# Editing a helical minibinder against a bacterial DUF86 protein

The surface covered by this minibinder was a mostly helical patch of a bacterial DUF86 domain-containing protein. Nonpolar side chains filled its middle, while arginines, a histidine and an aspartate lay around them. Nothing here was measured at the bench: every structure and outcome came from a prediction model.

Target sequence: MQPESAAYLWDVRAAGNRVATFTAELTQESYAADELRKSAVERQLEIVGEALNKLRKADPEAATTIPDISRIIGLRNILIHGYAVVDDAVVWTAATERLPELLKVVDGLLSELE

Starting binder sequence: LTKEQLRHAADAIEEMGDWNPDLVKEALAKALSALTGGKISEEEGREYVKNMSRKELIDLLKEIIDEAESEETKEVIKEELKKVLRSMFQ

Predicted complex (target, then binder):
């Protein structure tokens, strides 16, 4: 694993854990109505996607083991440049269903370094 | 709502790679109808794109986005791209 990959993985885990905290106890409906939580989750997903993009460039082999990496990187690009086509259901599903599975792999990679 | 936002969304869908071609075909049928003011019906649009490859579908989508001038056409494209994205995260 490249030396800088651990830093990117750490950033993914930190931002991903914030997403989990911000969506805890919510439903899709209560999330959609909460502009503060939506803005916070979108920002953390942008951080996750950026860190994953940097990881993919620095350590392509590690990146192949991370599920949905292209979807999360692509979502970050849409949140920044094409936000009109992102609805709350897409962000909610990414945050609560896709990201937790990705974080399990990230946790495993980081535990191998410790 | 700008063409640039719609184009970035199409580029991101292409980059993600596993988008559903049946949903993109439906999006194209609706977008062609909106772009032409109904001169091409949705049924005619579906037939037009029925046998297109994945590359041809994306290339046509980007071309339609580049030609979309009315807010109505751009709104149709936006709603269809939202459906495609939703399916990719489900």
């Amino acid at each position: 694993m490249q030396p800088e990959s651990a830093a990117y993985l750490w950033d993914v885990r930190a931002a991903g854990n914030r997403v989990a905290t911000f969506t805890a106890e919510l439903t899709q409906e209560s999330y959609a109505a909460d502009e503060l939580r939506k803005s916070a989750v979108e920002r953390q997903l942008e951080i996750v996607g950026e860190a994953l993009n940097k990881l993919r460039k620095a350590d392509p082999e590690a990146a192949t083991t991370i599920p949905d990496i292209s979807r999360i990187i692509g979502l970050r690009n849409i949140l920044i440049h094409g936000y009109a086509v992102v609805d709350d259901a897409v962000v909610w599903t990414a945050a609560t269903e896709r990201l937790p599975e990705l974080l399990k792999v990230v946790d495993g990679l980081l535990s191998e370094l410790e | 709502l700008t063409k640039e936002q719609l184009r970035h969304a199409a580029d991101a869908i292409e980059e993600m790679g596993d988008w559903n071609p049946d949903l993109v075909k439906e999006a194209l049928a609706k977008a062609l109808s909106a772009l032409t003011g109904g001169k091409i019906s949705e049924e005619e649009g579906r037939e037009y794109v029925k046998n297109m490859s994945r590359k041809e579908l994306i290339d046509l989508l980007k071309e339609i986005i580049d030609e979309a001038e009315s807010e109505e056409t751009k709104e149709v494209i936006k709603e269809e791209l939202k459906k495609v994205l939703r399916s990719m995260f489900q």

The 90-residue binder met the target mainly through its first and fifth helices. The first lay along target Arg71, Gly74, Ile78, His81, Gly82 and Val85. The fifth set Leu85 and Phe89 against the nonpolar middle, while the backbone of the binder's last residues hydrogen-bonded to target Arg71 and Arg98.

All edits were made in the binder. Each mutant was built from, and compared with, the current lead, which was initially the starting design.

## Aspartate 18 to asparagine, leucine 85 to phenylalanine

This mutant was a much poorer predicted binder. Asp18, in a loop, had formed a salt bridge with target Arg71, which the uncharged asparagine only grazed. Leu85 had rested on target Ile78, Val85 and Val90, whereas the phenylalanine kept only Ile78. Either loss could have mattered.

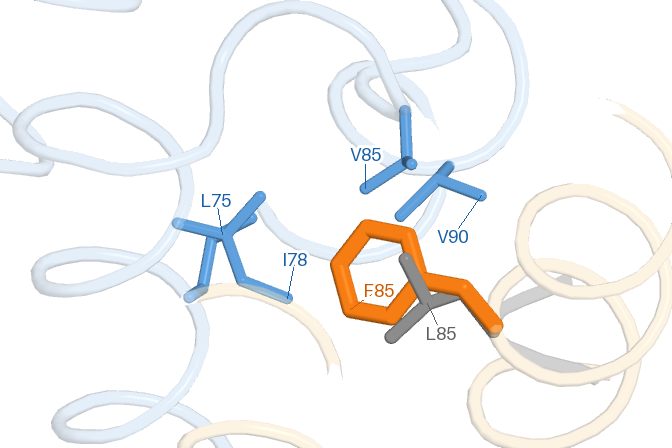
Leucine 85 to phenylalanine near target Ile78, Val85 and Val90, with the old side chain gray, the new one orange and target residues blue. Here and below, any dashes link polar atoms that lie close in one sampled model; only those that persist from model to model count as bonds in the text.

## Histidine 8 to leucine, lysine 82 to tyrosine, methionine 88 to leucine

By the model, this combination was less likely to bind. Leu8 still lay against target His81, and Leu88 kept the backbone hydrogen bonds. Tyr82 retained the lysine's contact with target Val85, reached Asp87 and hydrogen-bonded to the Ala84 backbone. However, binder Lys78 and Leu81 lost their packing on target Ala84 and Val85 respectively, perhaps offsetting those gains.

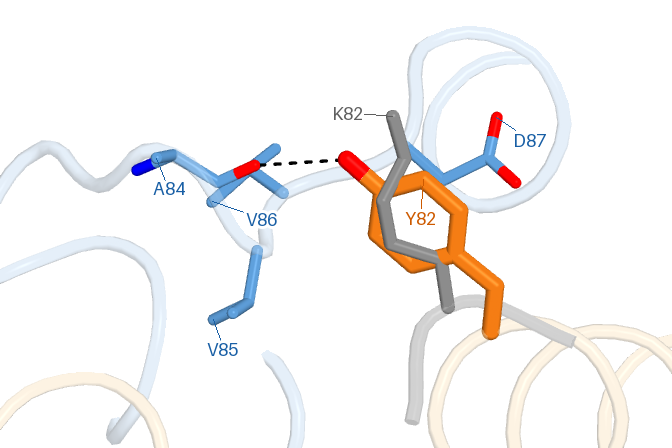
Lysine 82 to tyrosine beside target Ala84, Val85 and Asp87.

## Glutamine 5 to isoleucine, alanine 9 to methionine, phenylalanine 89 to glutamate

These edits were computed to be strongly unfavorable, and the model could not place the binder reliably. Gln5 had touched target Gly82, and Ala9 target Val85. The Phe89 ring had nestled among target Arg71, Leu75, Val90, Thr93 and Ala94. Burying a carboxylate in that largely nonpolar site would be costly, though the other edits may have contributed.

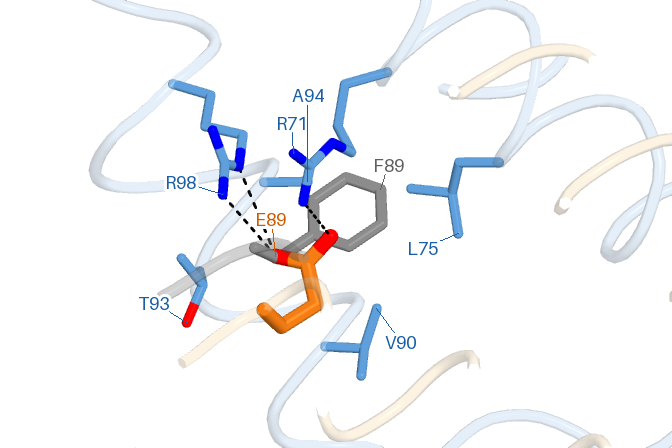
Phenylalanine 89 to glutamate among target Arg71, Leu75, Val90 and Ala94.

## Lysine 82 to tyrosine, leucine 85 to valine

Predicted binding was essentially unchanged, and the current lead stayed. Tyr82 added packing and a hydrogen bond with target Asp87, while binder Arg86 lost its salt bridge to that residue. The shorter valine reached target Ile78 but no longer Val85 or Val90. Gains and losses may have cancelled.

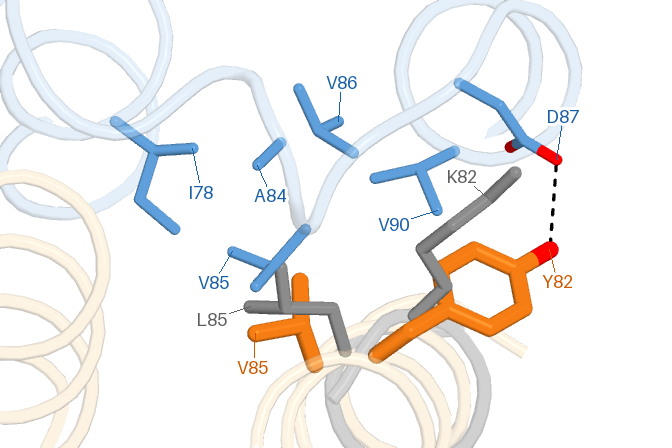
Lysine 82 to tyrosine and leucine 85 to valine near target Ile78, Val85, Asp87 and Val90.

## Leucine 85 to valine, methionine 88 to tyrosine

The pair made a poorer predicted binder. The valine again fell short of target Val90. Tyr88 leaned on target Arg71, but the backbone hydrogen bonds to Arg71 and Arg98 disappeared, and binder Met16 moved from target Arg71 and Gly74 to Ile78. Since the valine had been tolerated alongside Tyr82, Tyr88 was the likelier cause.

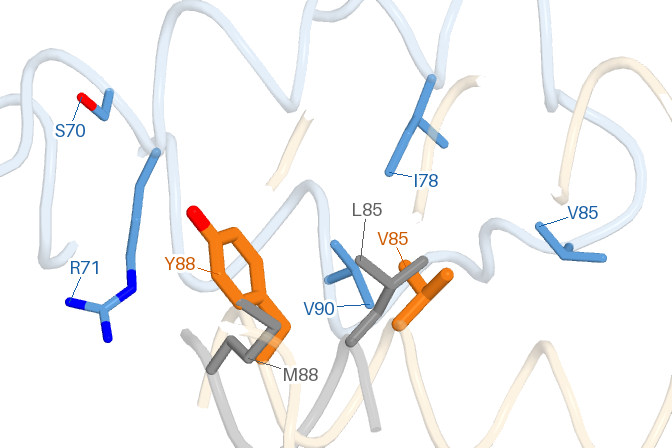
Leucine 85 to valine and methionine 88 to tyrosine near target Arg71, Ile78 and Val90.

## Methionine 16 to tyrosine, arginine 86 to lysine, methionine 88 to tryptophan

The model rated this mutant far less likely to bind. Tyr16 gave up target Gly74 for Ser70 and a hydrogen bond to Arg71. Trp88 spread across target Arg71, Gly74 and Ile78 but lost the backbone bond to Arg98. Lys86, although still positive, made no salt bridge with target Asp87. The new aromatic contacts apparently did not repay these losses.

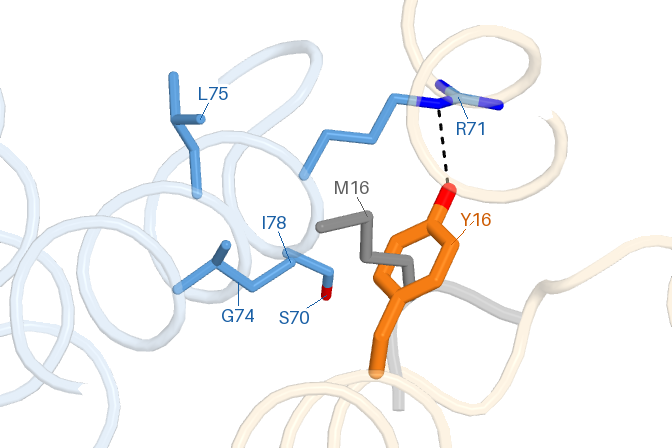
Methionine 16 to tyrosine beside target Ser70, Arg71 and Gly74.

## Glutamine 5 to isoleucine, leucine 85 to methionine, phenylalanine 89 to tyrosine

A much poorer predicted binder resulted. Ile5 added target Tyr83, and Met85 kept the leucine's partners. Tyr89 occupied the phenylalanine's site and hydrogen-bonded to the target Arg71 backbone, but lost the bond to Arg98. Burying its hydroxyl may have been costly, although such similar contacts hardly explained the drop.

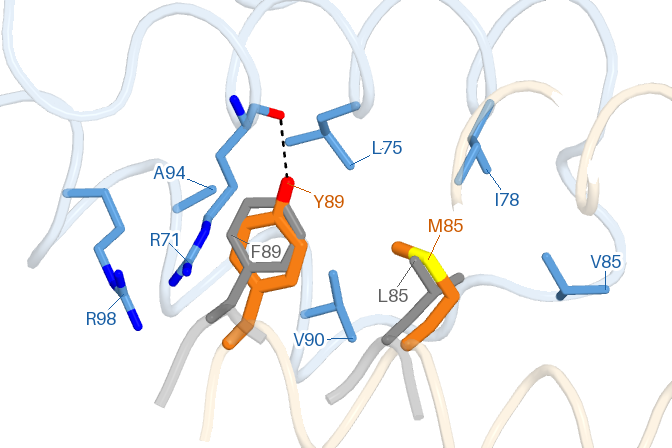
Phenylalanine 89 to tyrosine and leucine 85 to methionine near target Arg71, Leu75, Ile78 and Val90.

## Histidine 8 to asparagine, alanine 9 to glutamine, methionine 88 to tryptophan

Together these were computed to be very unfavorable, leaving no trustworthy bound arrangement. His8 had lain against target His81, Ala9 against target Val85, and Met88 beside target Arg71. The glutamine and tryptophan both added bulk and may have crowded the interface.

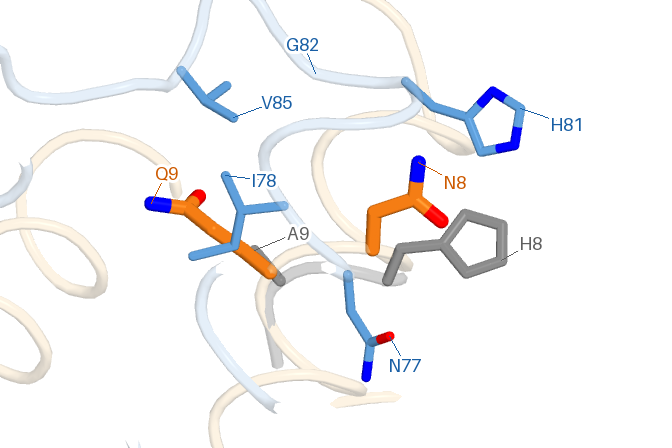
Histidine 8 to asparagine and alanine 9 to glutamine near target His81 and Val85.

## Histidine 8 to asparagine, alanine 10 to valine

This mutant was a better predicted binder and became the current lead, carrying both edits forward. Asn8 preserved the packing on target His81 and added a hydrogen bond to its backbone, a job well suited to a short amide. Position 10 made no lasting target contact before or after, but an effect through the binder's fold could not be excluded.

In this lead, binder Gln5 touched target Ala84 instead of Gly82, and binder Glu15 formed a salt bridge with target Arg56.

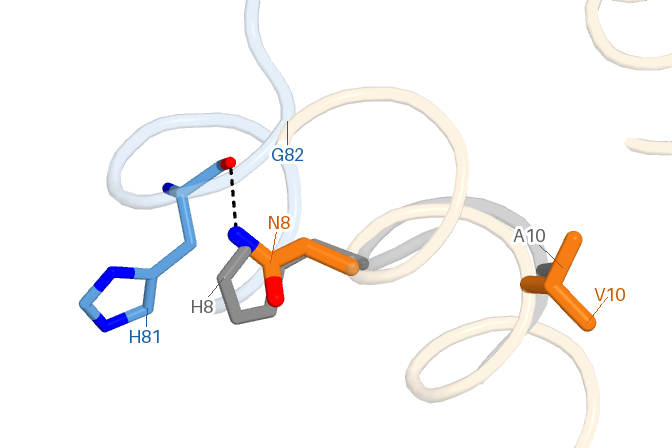
Histidine 8 to asparagine and alanine 10 to valine, with target His81 and Gly82.

## Glutamine 5 to asparagine, asparagine 8 to phenylalanine, serine 33 to glutamate

Binding became less likely, by the model. Phe8 packed against target His81, but its ring could not supply the hydrogen bond. Asn5 left target Ala84 and bonded to the His81 backbone instead, which seemingly did not compensate. Position 33, in the second helix, had no stable target contact either way.

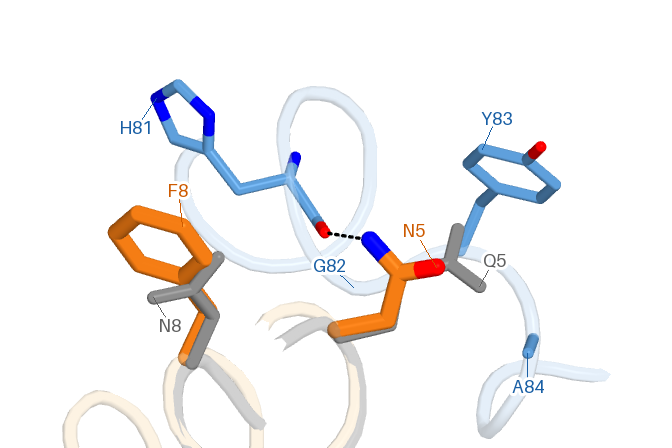
Glutamine 5 to asparagine and asparagine 8 to phenylalanine near target His81 and Ala84.

## Alanine 12 to leucine, glutamate 15 to methionine, lysine 82 to glutamate

The trio was computed to be highly unfavorable, and its placement was uncertain. Ala12 had sat against target Ile78, perhaps with little room for leucine. Met15 could not keep the salt bridge to target Arg56. Glu82 reversed a charge beside target Val85, possibly repelling nearby Asp87.

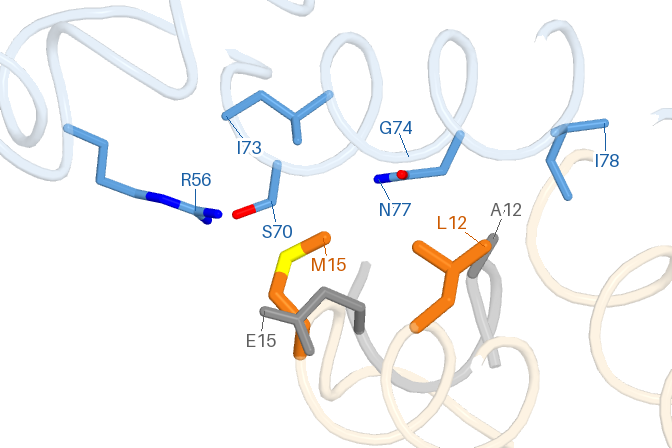
Alanine 12 to leucine and glutamate 15 to methionine near target Arg56, Gly74 and Ile78.

## Leucine 6 to glutamate, methionine 88 to leucine, phenylalanine 89 to glutamate

This was a far poorer predicted binder, with no dependable docked position. Leu6 had only brushed target Val85, and Met88 had bonded to target Arg71 through its backbone. As before, replacing the Phe89 ring with a charge near target Leu75 and Val90 was a plausible but unisolated cause.

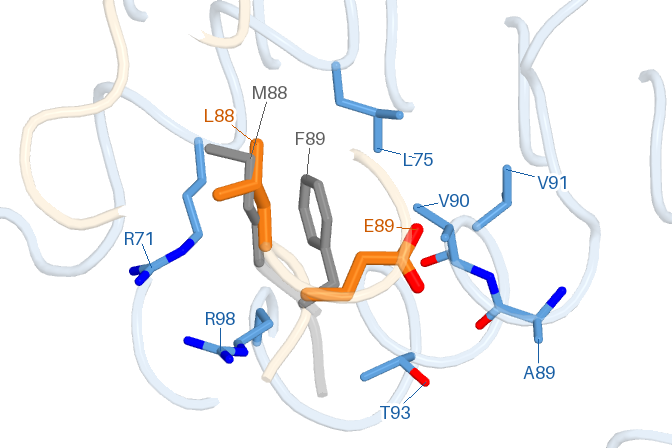
Phenylalanine 89 to glutamate and methionine 88 to leucine, overlaid on the earlier design's pose near target Arg71, Leu75 and Val90.

## Leucine 1 to proline, methionine 88 to alanine

The model made this pair much less likely to bind. Pro1 skimmed target Ala84 as the leucine had, and Ala88 kept the backbone hydrogen bond to target Arg71. The contacts therefore offered no explanation.

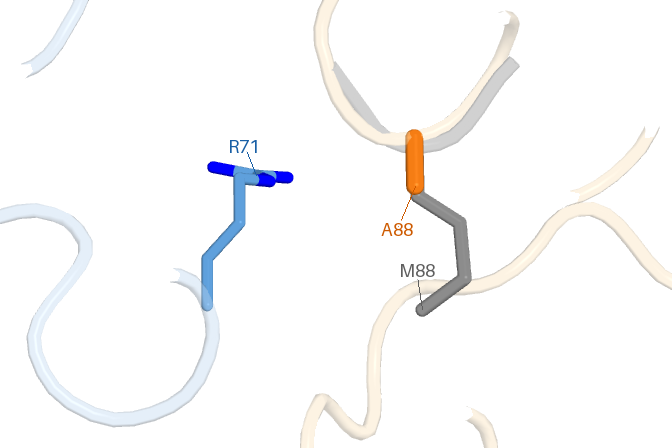
Methionine 88 to alanine beside target Arg71.

## Leucine 6 to methionine, leucine 85 to arginine

These edits were computed to be severely unfavorable, and no convincing complex emerged. The swap at position 6, on the fringe of target Val85, was conservative. Leu85, however, had covered target Ile78 and Val90, nonpolar neighbors that would probably accommodate arginine's charge badly.

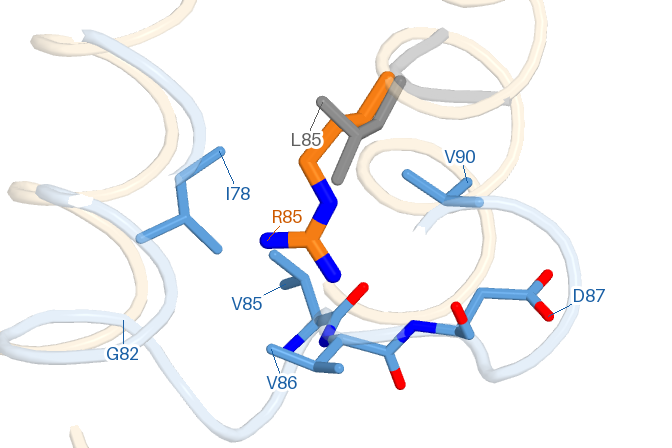
Leucine 85 to arginine, overlaid on the earlier design's pose near target Ile78, Val85 and Val90.

## Glutamine 5 to lysine, methionine 16 to tyrosine

The result was a much poorer predicted binder that the model could not confidently position. Lys5 brought a charge to the contact with target Ala84. Met16 had lain across target Arg71 and Gly74, where a flexible chain may follow the helix surface better than a rigid ring.

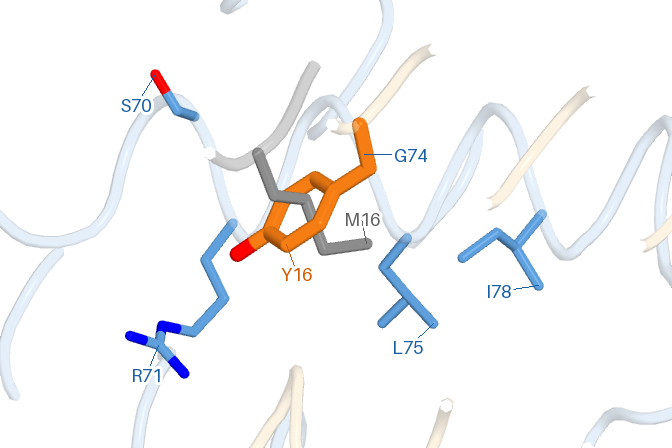
Methionine 16 to tyrosine near target Arg71, Gly74 and Leu75.

## Methionine 16 to isoleucine, phenylalanine 89 to isoleucine

By the model, the double isoleucine mutant was far less likely to bind. Ile16 kept target Gly74 but lost Arg71. Ile89 retained only target Val90, giving up Arg71, Leu75, Ala94 and the backbone bond to Arg98. Both sites stayed nonpolar, which suggested that reach and shape mattered too.

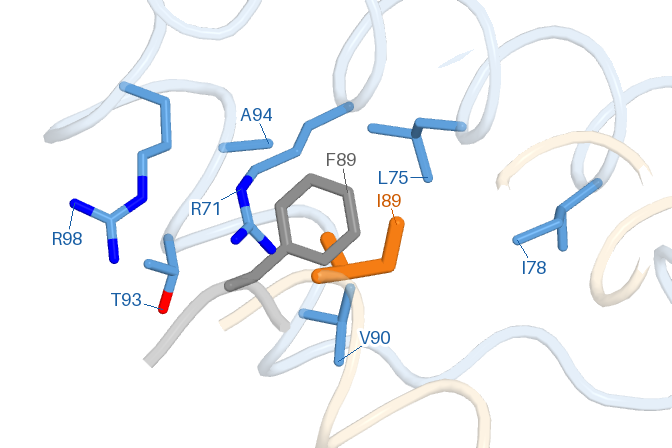
Phenylalanine 89 to isoleucine among target Arg71, Leu75, Val90 and Ala94.

## Glutamine 5 to histidine, methionine 16 to lysine

The computed effect was strongly unfavorable, with no reliable binding geometry. His5 put a ring where glutamine had touched target Ala84. Lys16 resembled methionine in length and flexibility, but its positive charge may have been repelled by target Arg71.

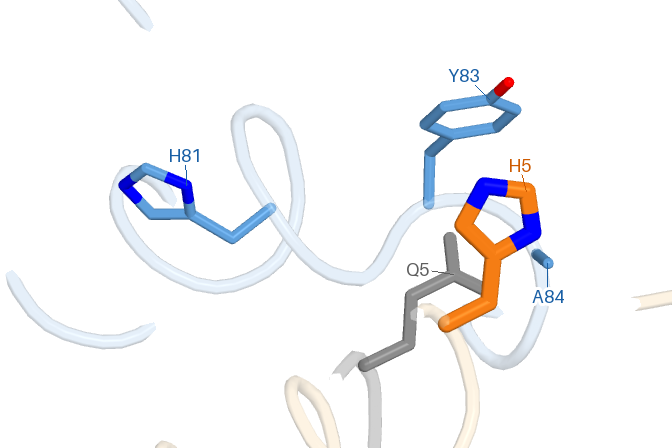
Glutamine 5 to histidine near target His81, Tyr83 and Ala84.

## Alanine 9 to leucine, methionine 16 to leucine, methionine 88 to phenylalanine

This mutant was a far poorer predicted binder, and its docking was unresolved. Leu9 added bulk against target Val85, Leu16 put a branched chain over target Arg71 and Gly74, and Phe88 placed a ring near that arginine. Any of these could have spoiled a close fit.

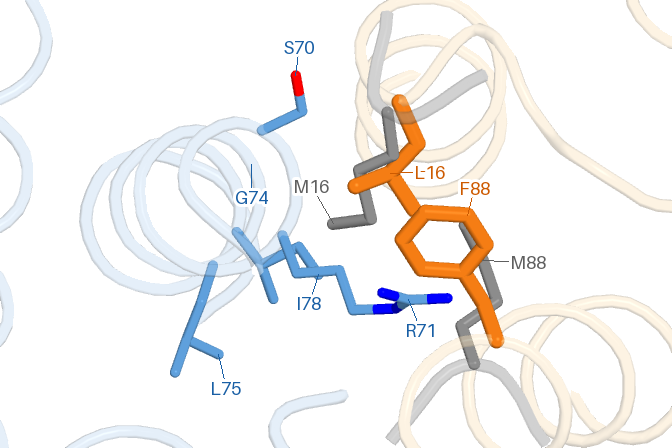
Methionine 16 to leucine and methionine 88 to phenylalanine near target Arg71, Gly74 and Ile78.

## Leucine 1 to proline, alanine 12 to glycine, lysine 78 to arginine

These edits were computed to be favorable, and all three passed into the current lead. Arg78 kept the lysine's packing on target Ala84 and added a hydrogen bond to its backbone. Gly12 only grazed target Gly74 and Ile78, perhaps letting the first helix settle closer: binder Glu15 gained target Ile73 and Gly74, and binder Met16 gained target Leu75. Binder Phe89 lost its backbone bond to target Arg98.

No edit could be credited alone. Pro1 still barely reached target Ala84, and its presence here hinted that Ala88 had caused the earlier decline when the two were paired.

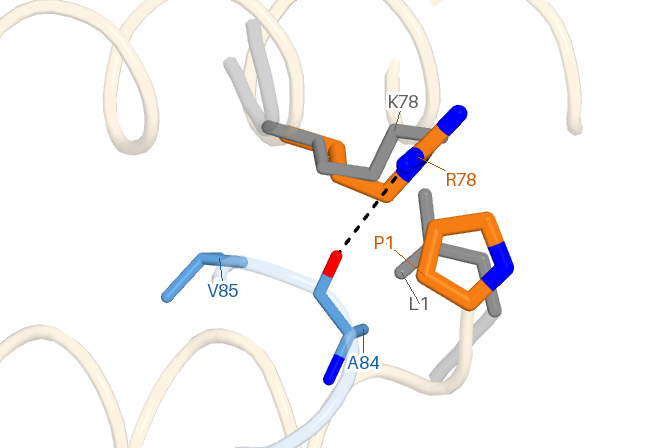
Lysine 78 to arginine and leucine 1 to proline near target Ala84 and Val85.

## The resulting design

That last mutant was the best overall. It differed from the start by Pro1, Asn8, Val10, Gly12 and Arg78, and was a much better predicted binder with a confidently modelled interface.

Final binder sequence: PTKEQLRNAVDGIEEMGDWNPDLVKEALAKALSALTGGKISEEEGREYVKNMSRKELIDLLKEIIDEAESEETKEVIREELKKVLRSMFQ

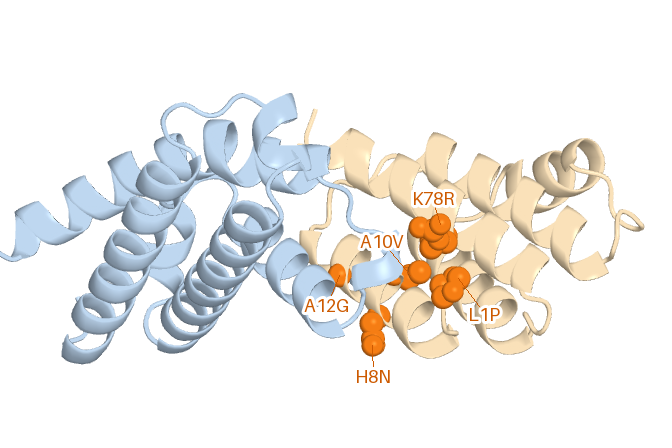
The final complex, with the target pale blue, the binder pale orange and the side chains changed from the start as orange spheres.

## What this target wanted from a binder

Every mutant combined edits, so these preferences were inferences. The predictions favored a nonpolar center of specific shape: binder Phe89 among target Arg71, Leu75, Val90 and Ala94, and binder Met16 across target Arg71, Gly74 and Leu75. Binder position 85 suited an aliphatic side chain against target Ile78, with leucine retained and valine tolerated in one pairing. Methionine was also preferred at binder position 88, although its contacts did not show why.

Around that center, the predictions favored hydrogen bonds to the target backbone, from binder Asn8 to His81 and from binder Arg78 to Ala84. The best design also kept salt bridges from binder Glu15, Asp18 and Arg86 to target Arg56, Arg71 and Asp87, respectively, and small residues at binder positions 9 and 12.

The changes to avoid, by the model, were charges at binder positions 16, 85 and 89, added bulk at 9 and 12, and aromatic rings at 16 and 88.